Mutating a nanobody against an ABM domain protein

The target was an ABM domain-containing protein from Alphaproteobacteria. The site comprised a helix with exposed hydrophobic side chains, a neighbouring helix, and the loop and strand that follow it. Nothing was measured at the bench: all structures and effects on binding were computed.

Target sequence: MYARIAEFQSTSKVNCDMIIAFFQNVMIPRNIKNGQLSCEVYRVSETTGFVISSFKNKADATKVMKIMADELNEVKGNTKIKLIEGERIFRIDQ

Starting nanobody sequence: DVQLVESGGGLVQPGGSLRLSCAASGRTFGIKFMGWFRQAPGKEREFVVAITRRGLPFDAVSLEGRFTISRDNAKNTVYLQINSLRPEDTAVYYCASISSLFGTGTSPDDSGFYWGQGTLVTVSS

Here is the predicted structure of the unmutated complex.
């Protein structure tokens, strides 16, 4: 199991709402179709949030990143997106 | 750099439909998205729906699919079809052209948005 966390920041609440809608309707459905296992979007403030993506392995995470490169550039603009990713070491449930 | 002209607003009864139009002109080559936003009296402007250059729509989750965007690339025009109108849909509807969703505020417009002047939709019996 492999995870990627992406932090995003927008200049306004309206822009952030639009970014979240773009994730939900365009990016995430395509990524799931292409091998992403799950995606969770969290809102931190009116203008900031983060995305937790899960994959079976690193190869699938790399494949999905390549597939979405053009659309990511359409939403990214000049703002740097911060990414962290890694292998799951363990999982503990309730 | 971009001029946006909305049309099609008016008074409609609950359950009715409207089709709004937005024509873009000027420096349109940098537009990545076009979309519709609305502002009800006493409320903040909110996102309704937008469409990518490739024609993929994305809408606000709460709108239950009653709002459909389409585009005519030859005319640089987007349309908003609003069905099953409710009194809470009463607002000024704004068209926007969008060059970036993750804008840094380096433009005089702060977000890479160019706005139209709006068209009023009133839903009342």
């Amino acid at each position: 199991m492999y995870a990627r966390i992406a932090e995003f920041q927008s200049t306004s609440k309206v822009n952030c709402d639009m970014i979240i809608a773009f994730f939900q309707n365009v990016m995430i459905p395509r990524n799931i179709k292409n091998g992403q296992l799950s995606c969770e979007v969290y809102r931190v403030s009116e203008t900031t949030g983060f995305v937790i993506s899960s994959f079976k392995n690193k190869a699938d995470a790399t494949k999905v990143m390549k597939i979405m490169a053009d659309e990511l550039n359409e939403v990214k603009g000049n703002t740097k997106i911060k990414l962290i990713e890694g292998e799951r070491i363990f999982r503990i449930d309730q | 750099d971009v001029q946006l002209v909305e049309s099609g607003g008016g008074l409609v009864q609950p359950g009715g439909s409207l089709r709004l139009s937005c024509a873009a002109s000027g420096r349109t080559f940098g537009i990545k998205f076009m979309g519709w936003f609305r502002q009800a009296p006493g409320k903040e402007r909110e996102f309704v729906v937008a469409i990518t250059r490739r024609g993929l729509p994305f809408d606000a989750v709460s709108l239950e699919g009653r709002f459909t965007i389409s585009r005519d690339n030859a005319k640089n025009t987007v349309y908003l079809q609003i069905n099953s109108l409710r009194p809470e849909d009463t607002a000024v509807y704004y068209c926007a052209s969008i060059s970036s969703l993750f804008g840094t505020g380096t433009s005089p417009d702060d977000s890479g948005f160019y706005w139209g002047q709006g068209t009023l939709v009133t839903v009342s019996s």

Residues are numbered sequentially along each chain, without an antibody scheme. At the start, the nanobody's framework and CDR2 lay against the target helix bearing Met18 and Phe22, while CDR3 reached between that helix and the target strand at Thr79. Each mutant was made from, and compared with, the best design so far, called the template.

The first mutant changed CDR3 Ser107, which had no steady target contact, to Phe. The mutation was predicted to benefit binding and was kept. Phe107 made no steady contact either, but the pose shifted, and nanobody Lys32 gained a salt bridge to target Glu74. Any benefit was probably indirect.

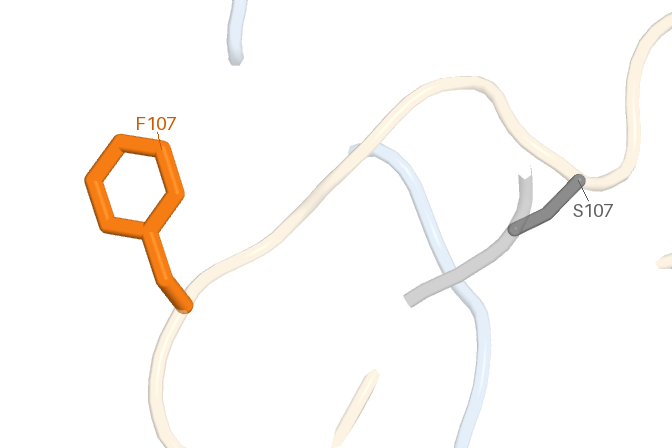
Ser107 to Phe, with no target residue near enough to draw; close-ups show old side chains in gray, new ones in orange and target residues in blue. Dashes in these pictures mark polar contacts in a single prediction; the description keeps to bonds found in a majority of the models.

Two CDR3 mutations came next, Ser100 to Asp and Ser111 to Gly. Ser100 had packed against target Glu74 and hydrogen-bonded to the backbone of Lys76, which Ser111 only grazed. Affinity was estimated to be lower than the template's. Gly111 made a backbone hydrogen bond to target Thr11, but Asp100 lost its contacts and the Lys32 salt bridge broke as the pose moved. Repulsion between Asp100 and Glu74 is plausible, though neither mutation was tested alone.

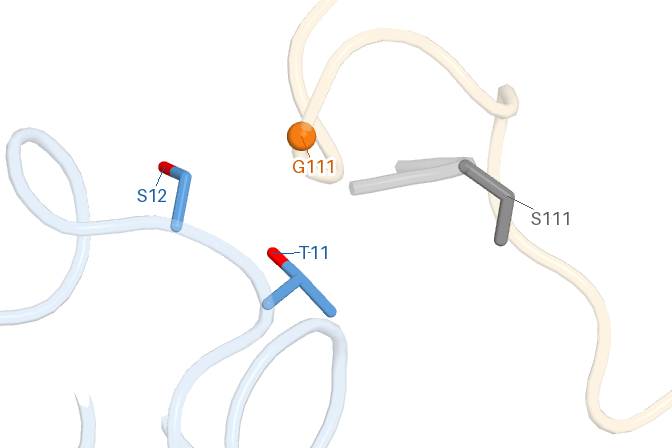
Ser111 to Gly, with target Thr11 and Ser12.

CDR3 Gly112, which had no lasting contact with the target, was changed to Glu. This mutant likely ranked far below the template as a binder, and it could not be placed reliably on the target. Contacts do not explain this, but the loop may need glycine's backbone freedom here.

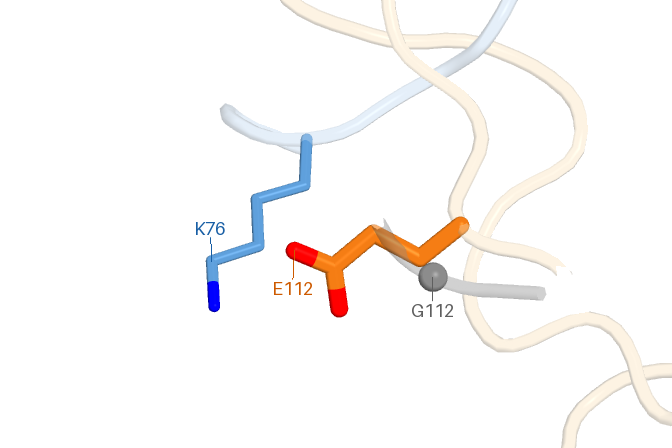
Gly112 to Glu, with target Lys76.

In CDR2, Pro57, which brushed target Asn25 and Val26, became Arg. The modelled effect on binding was very harmful, and no dependable pose emerged. With so little contact to lose, proline's role may have been to hold CDR2 in shape.

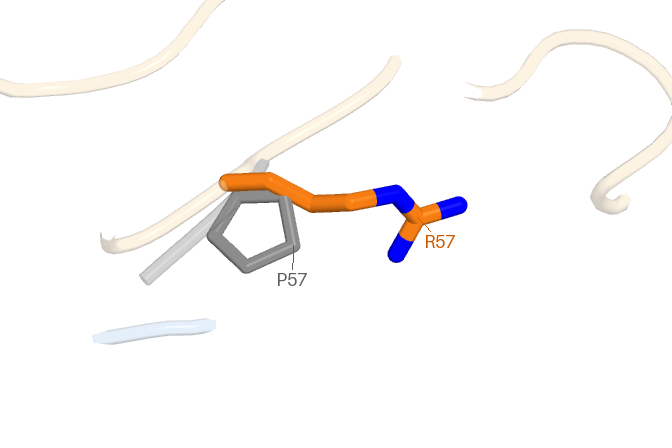
Pro57 to Arg, with no target residue near enough to draw.

Nearby Asp59, at the fringe of target Ala21 and Asn25, was changed to Phe. Estimated affinity fell below the template's. The ring only skimmed the same residues, while nanobody Thr52 lost its packing on target Val26 and CDR3 lost hydrogen bonds. The extra hydrophobic bulk apparently found nothing to fill.

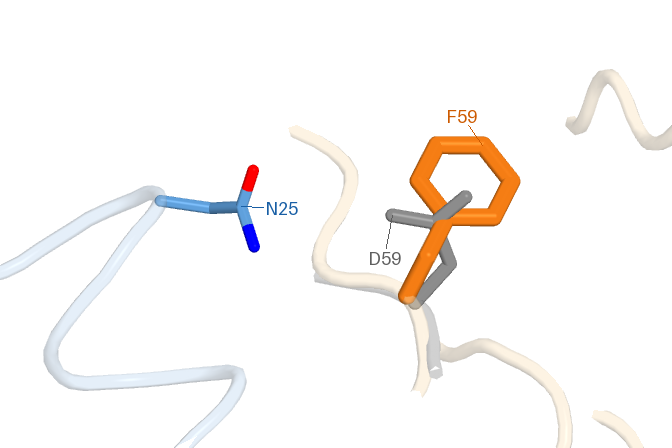
Asp59 to Phe, with target Asn25.

CDR3 Gly103, whose backbone hydrogen-bonded to that of target Thr79, was mutated to Ile. The mutant was predicted to rank far below the template, and its binding mode was unresolved. A branched, nonpolar side chain may fit poorly where the two backbones meet.

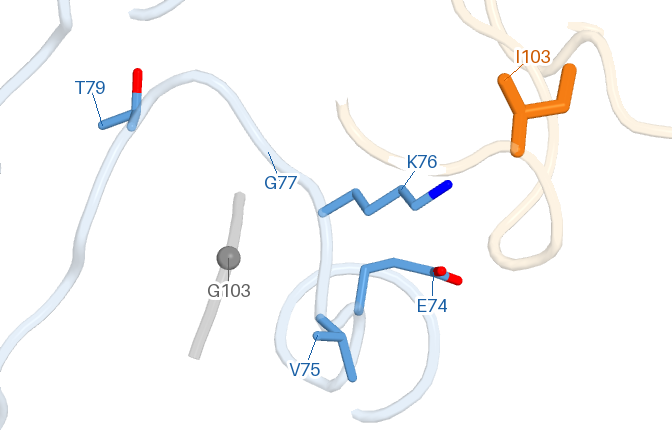
Gly103 to Ile, with target Glu74 to Gly77 and Thr79.

CDR3 Pro108, which rested on target Thr11, Asn78, Thr79 and Lys80, was replaced by Gln. The model found this harmful to binding. Gln108 held no steady contact, and neighbouring Asp109 lost backbone hydrogen bonds to target Gly77 and Asn78. The proline ring probably both packed and positioned the loop.

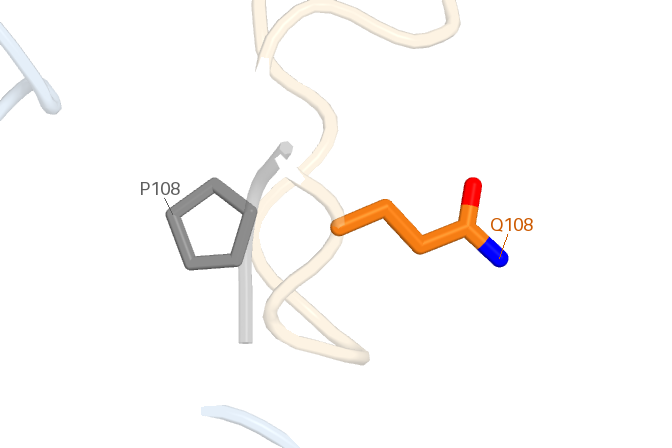
Pro108 to Gln, with no target residue near enough to draw.

CDR2 Leu56, which packed against target Val26, was changed to Asp. Affinity was estimated to be higher, and this mutant became the template. Asp56 still touched Val26, and CDR3 gained backbone hydrogen bonds to target Val75 and Ile81. An acid may suit the surroundings of target Arg30, although no salt bridge appeared in this mutant.

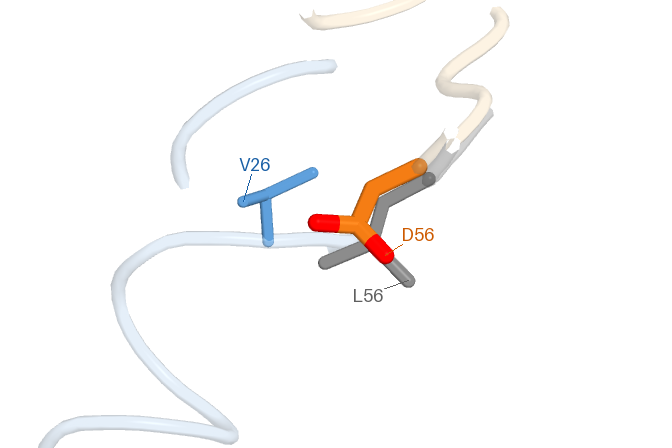
Leu56 to Asp, with target Val26.

The next mutant combined Phe33 to Tyr in CDR1 with Ser100 to Ala. Phe33 had packed on target Phe22, and Ser100 still contacted Glu74 and Lys76. The pair likely ranked above the template, and both were carried forward. Tyr33 kept the aromatic packing and added a hydrogen bond to Glu74, as its hydroxyl allows. Ala100 lay against Glu74 and Lys76, and the backbones of nanobody Leu101 and Phe102 also bonded to Glu74. Better engagement of that glutamate may explain the gain, which cannot be assigned to either mutation.

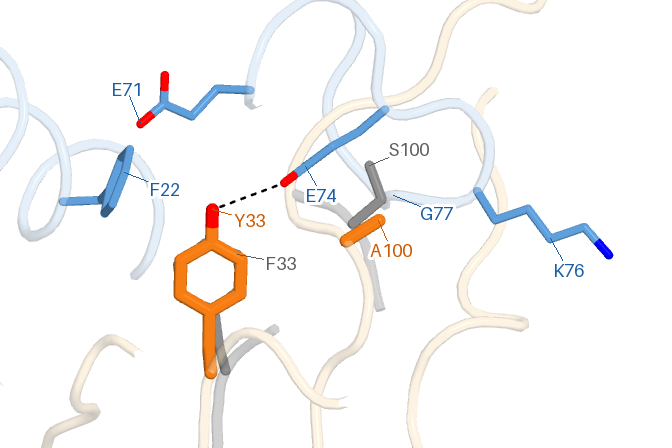
Phe33 to Tyr and Ser100 to Ala, with target Phe22, Glu71, Glu74, Lys76 and Gly77.

Three CDR3 mutations were then made together: Leu101 to Arg, Thr106 to Arg and Asp109 to Trp. Leu101 had nestled against target Met18, Ile19 and Phe22, Thr106 had no steady contact, and Asp109 skimmed target Lys76 to Asn78. The predicted harm to binding was large. Neither arginine kept hold of the target, and Trp109 merely grazed Thr11. Putting a charge in leucine's hydrophobic spot is the likeliest cause, though it was not isolated.

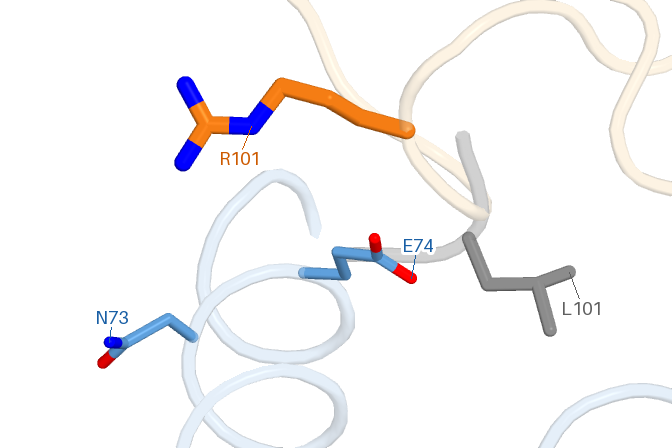
Leu101 to Arg, with target Asn73 and Glu74.

Gly103, still bonded to the target Thr79 backbone, was next changed to Asn. Estimated affinity was close to that of the template, which was retained. Asn103 preserved that bond, hydrogen-bonded to the target Gly77 backbone and touched Lys80. The position could therefore take a side chain, so isoleucine's trouble on the earlier template may have been its shape or lack of polarity.

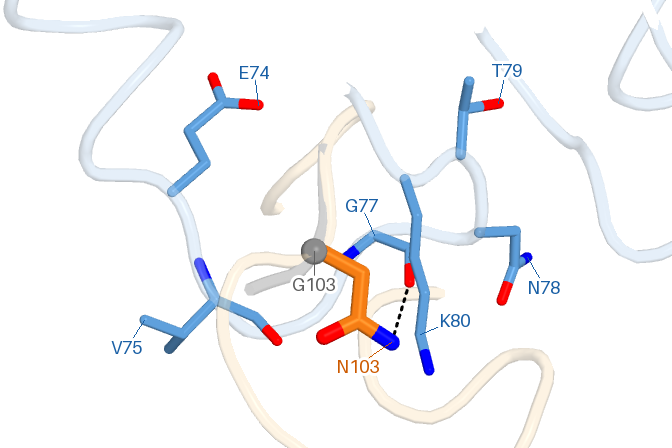
Gly103 to Asn, with target Glu74, Val75 and Gly77 to Lys80.

Ser111, in glancing contact with target Lys76, became Asp. This mutant likely ranked alongside the template and was not kept. Asp111 only brushed Lys76 and Asn78, forming no salt bridge, so a nearby opposite charge seemed to offer little.

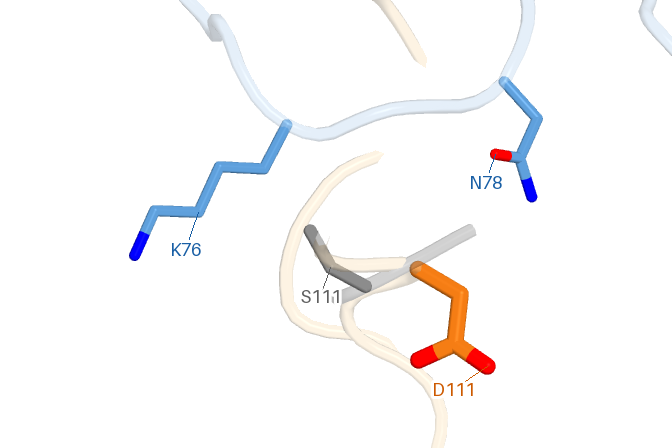
Ser111 to Asp, with target Lys76 and Asn78.

Another mutant combined Tyr33 to Asn, Thr106 to Gln and, in CDR3, Phe113 to Ser. Tyr33 had engaged target Phe22 and Glu74, Phe113 had packed on Met18, and Thr106 had no steady partner. The set was computed to be very harmful to binding. Asn33 and Ser113 lost their contacts, Gln106 only skimmed the target loop, and the Lys32 salt bridge disappeared. Removing two rings from the hydrophobic helix face probably cost the most.

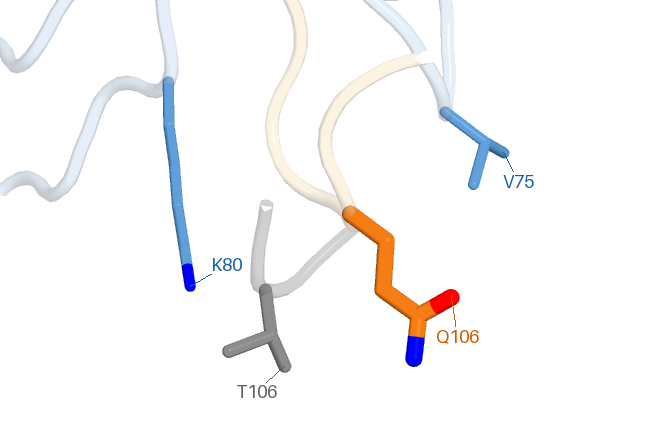
Thr106 to Gln, with target Val75 and Lys80.

Asp56 to Glu was then tried with Asp110 to Phe and Ser111 to Asn, both in CDR3. Asp56 had touched target Val26, Asp110 had hydrogen-bonded to Thr11 and Asn15, and Ser111 had grazed Lys76. Estimated affinity rose, and all three entered the template. Glu56 stayed on Val26, Phe110 packed on target Val14, and Asn111 hydrogen-bonded to the Lys76 backbone. The backbones of Pro108, Phe110 and Asn111 all bonded to target Asn78, while nanobody Phe107 settled on Val75 and Lys76. Together, these contacts may have outweighed the lost aspartate bonds.

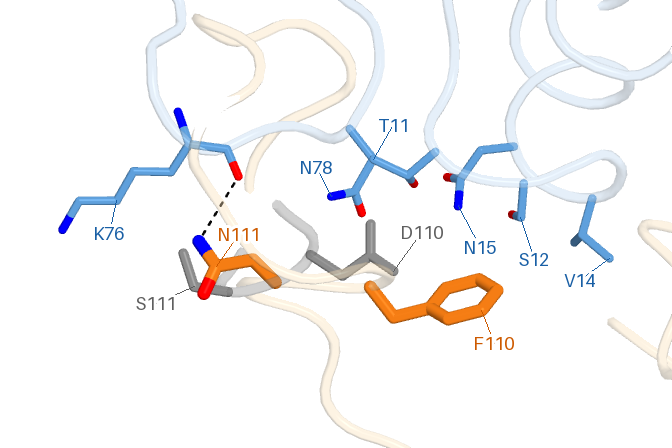
Asp110 to Phe and Ser111 to Asn, with target Thr11, Ser12, Val14, Asn15, Lys76 and Asn78.

Ala100, which packed on target Glu74, was returned to Ser, while CDR3 Gly105, at the edge of target Lys80, became Asp. The mutant likely ranked below the template. Ser100 kept the Glu74 contact and Asp105 brushed Gly77, but Phe107 left target Val75, and Pro108 and Asp109 each lost a hydrogen bond. Either mutation could have unsettled the loop.

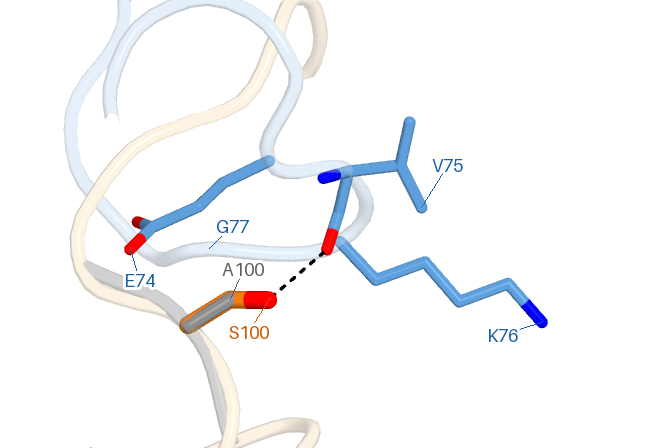
Ala100 to Ser, with target Glu74 to Gly77.

Tyr33 to His was paired with Phe102 to Gln in CDR3. Tyr33 had contacted target Phe22 and Glu74, and Phe102 had sat among Ile19, Phe22, Phe23, Met27, Glu71, Glu74, Thr79 and Ile81. The pair was predicted to harm binding severely. His33 still bonded to Glu74 but left Phe22, Gln102 had no steady contact, and the pose shifted. New salt bridges from CDR2 to target Arg30, Glu71 and Glu74 did not compensate, probably because the hydrophobic pocket had lost its ring.

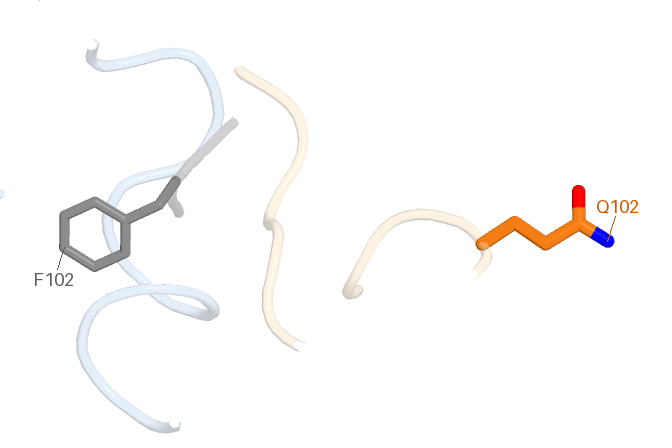
Phe102 to Gln, with no target residue near enough to draw.

The best design carried Phe33 to Tyr, Leu56 to Glu, Ser100 to Ala, Ser107 to Phe, Asp110 to Phe and Ser111 to Asn. It was predicted to bind far better than the starting nanobody, with a confidently modelled interface.

Final nanobody sequence: DVQLVESGGGLVQPGGSLRLSCAASGRTFGIKYMGWFRQAPGKEREFVVAITRRGEPFDAVSLEGRFTISRDNAKNTVYLQINSLRPEDTAVYYCASISALFGTGTFPDFNGFYWGQGTLVTVSS

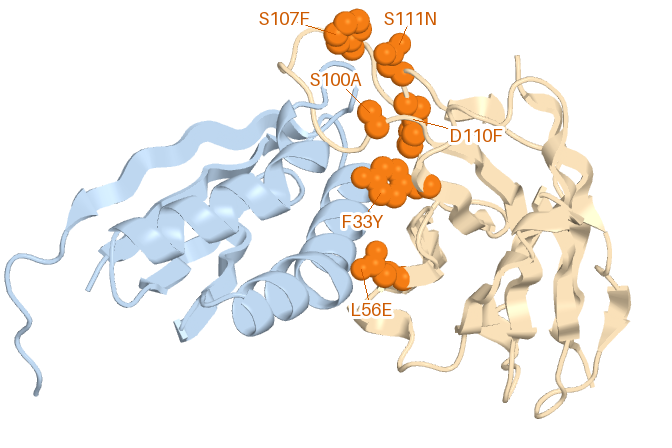
The final complex, with the target in pale blue, the nanobody in pale orange and mutated side chains as orange spheres.

For this target, the predictions favor a hydrophobic centre: nanobody Leu101 against target Met18, Ile19 and Phe22, and Phe102 in the pocket reaching to Ile81. Aromatic side chains at nanobody positions 33, 47, 58, 110 and 113 cover the helix from target Val14 to Val26. At the rim, the favored design meets target Glu74 with Lys32 and Tyr33, carries an acid at 56 and a small neutral residue at 100, and hydrogen-bonds its CDR3 backbone to the target stretch from Glu74 to Thr79.

The predictions disfavor replacing Pro57 with Arg, Pro108 with Gln or Gly112 with Glu, and placing Phe at 59 or Ile at 103, where Gly or Asn served. They also argue against trading the central hydrophobic side chains for polar or charged ones, although those mutations were only tried in combination.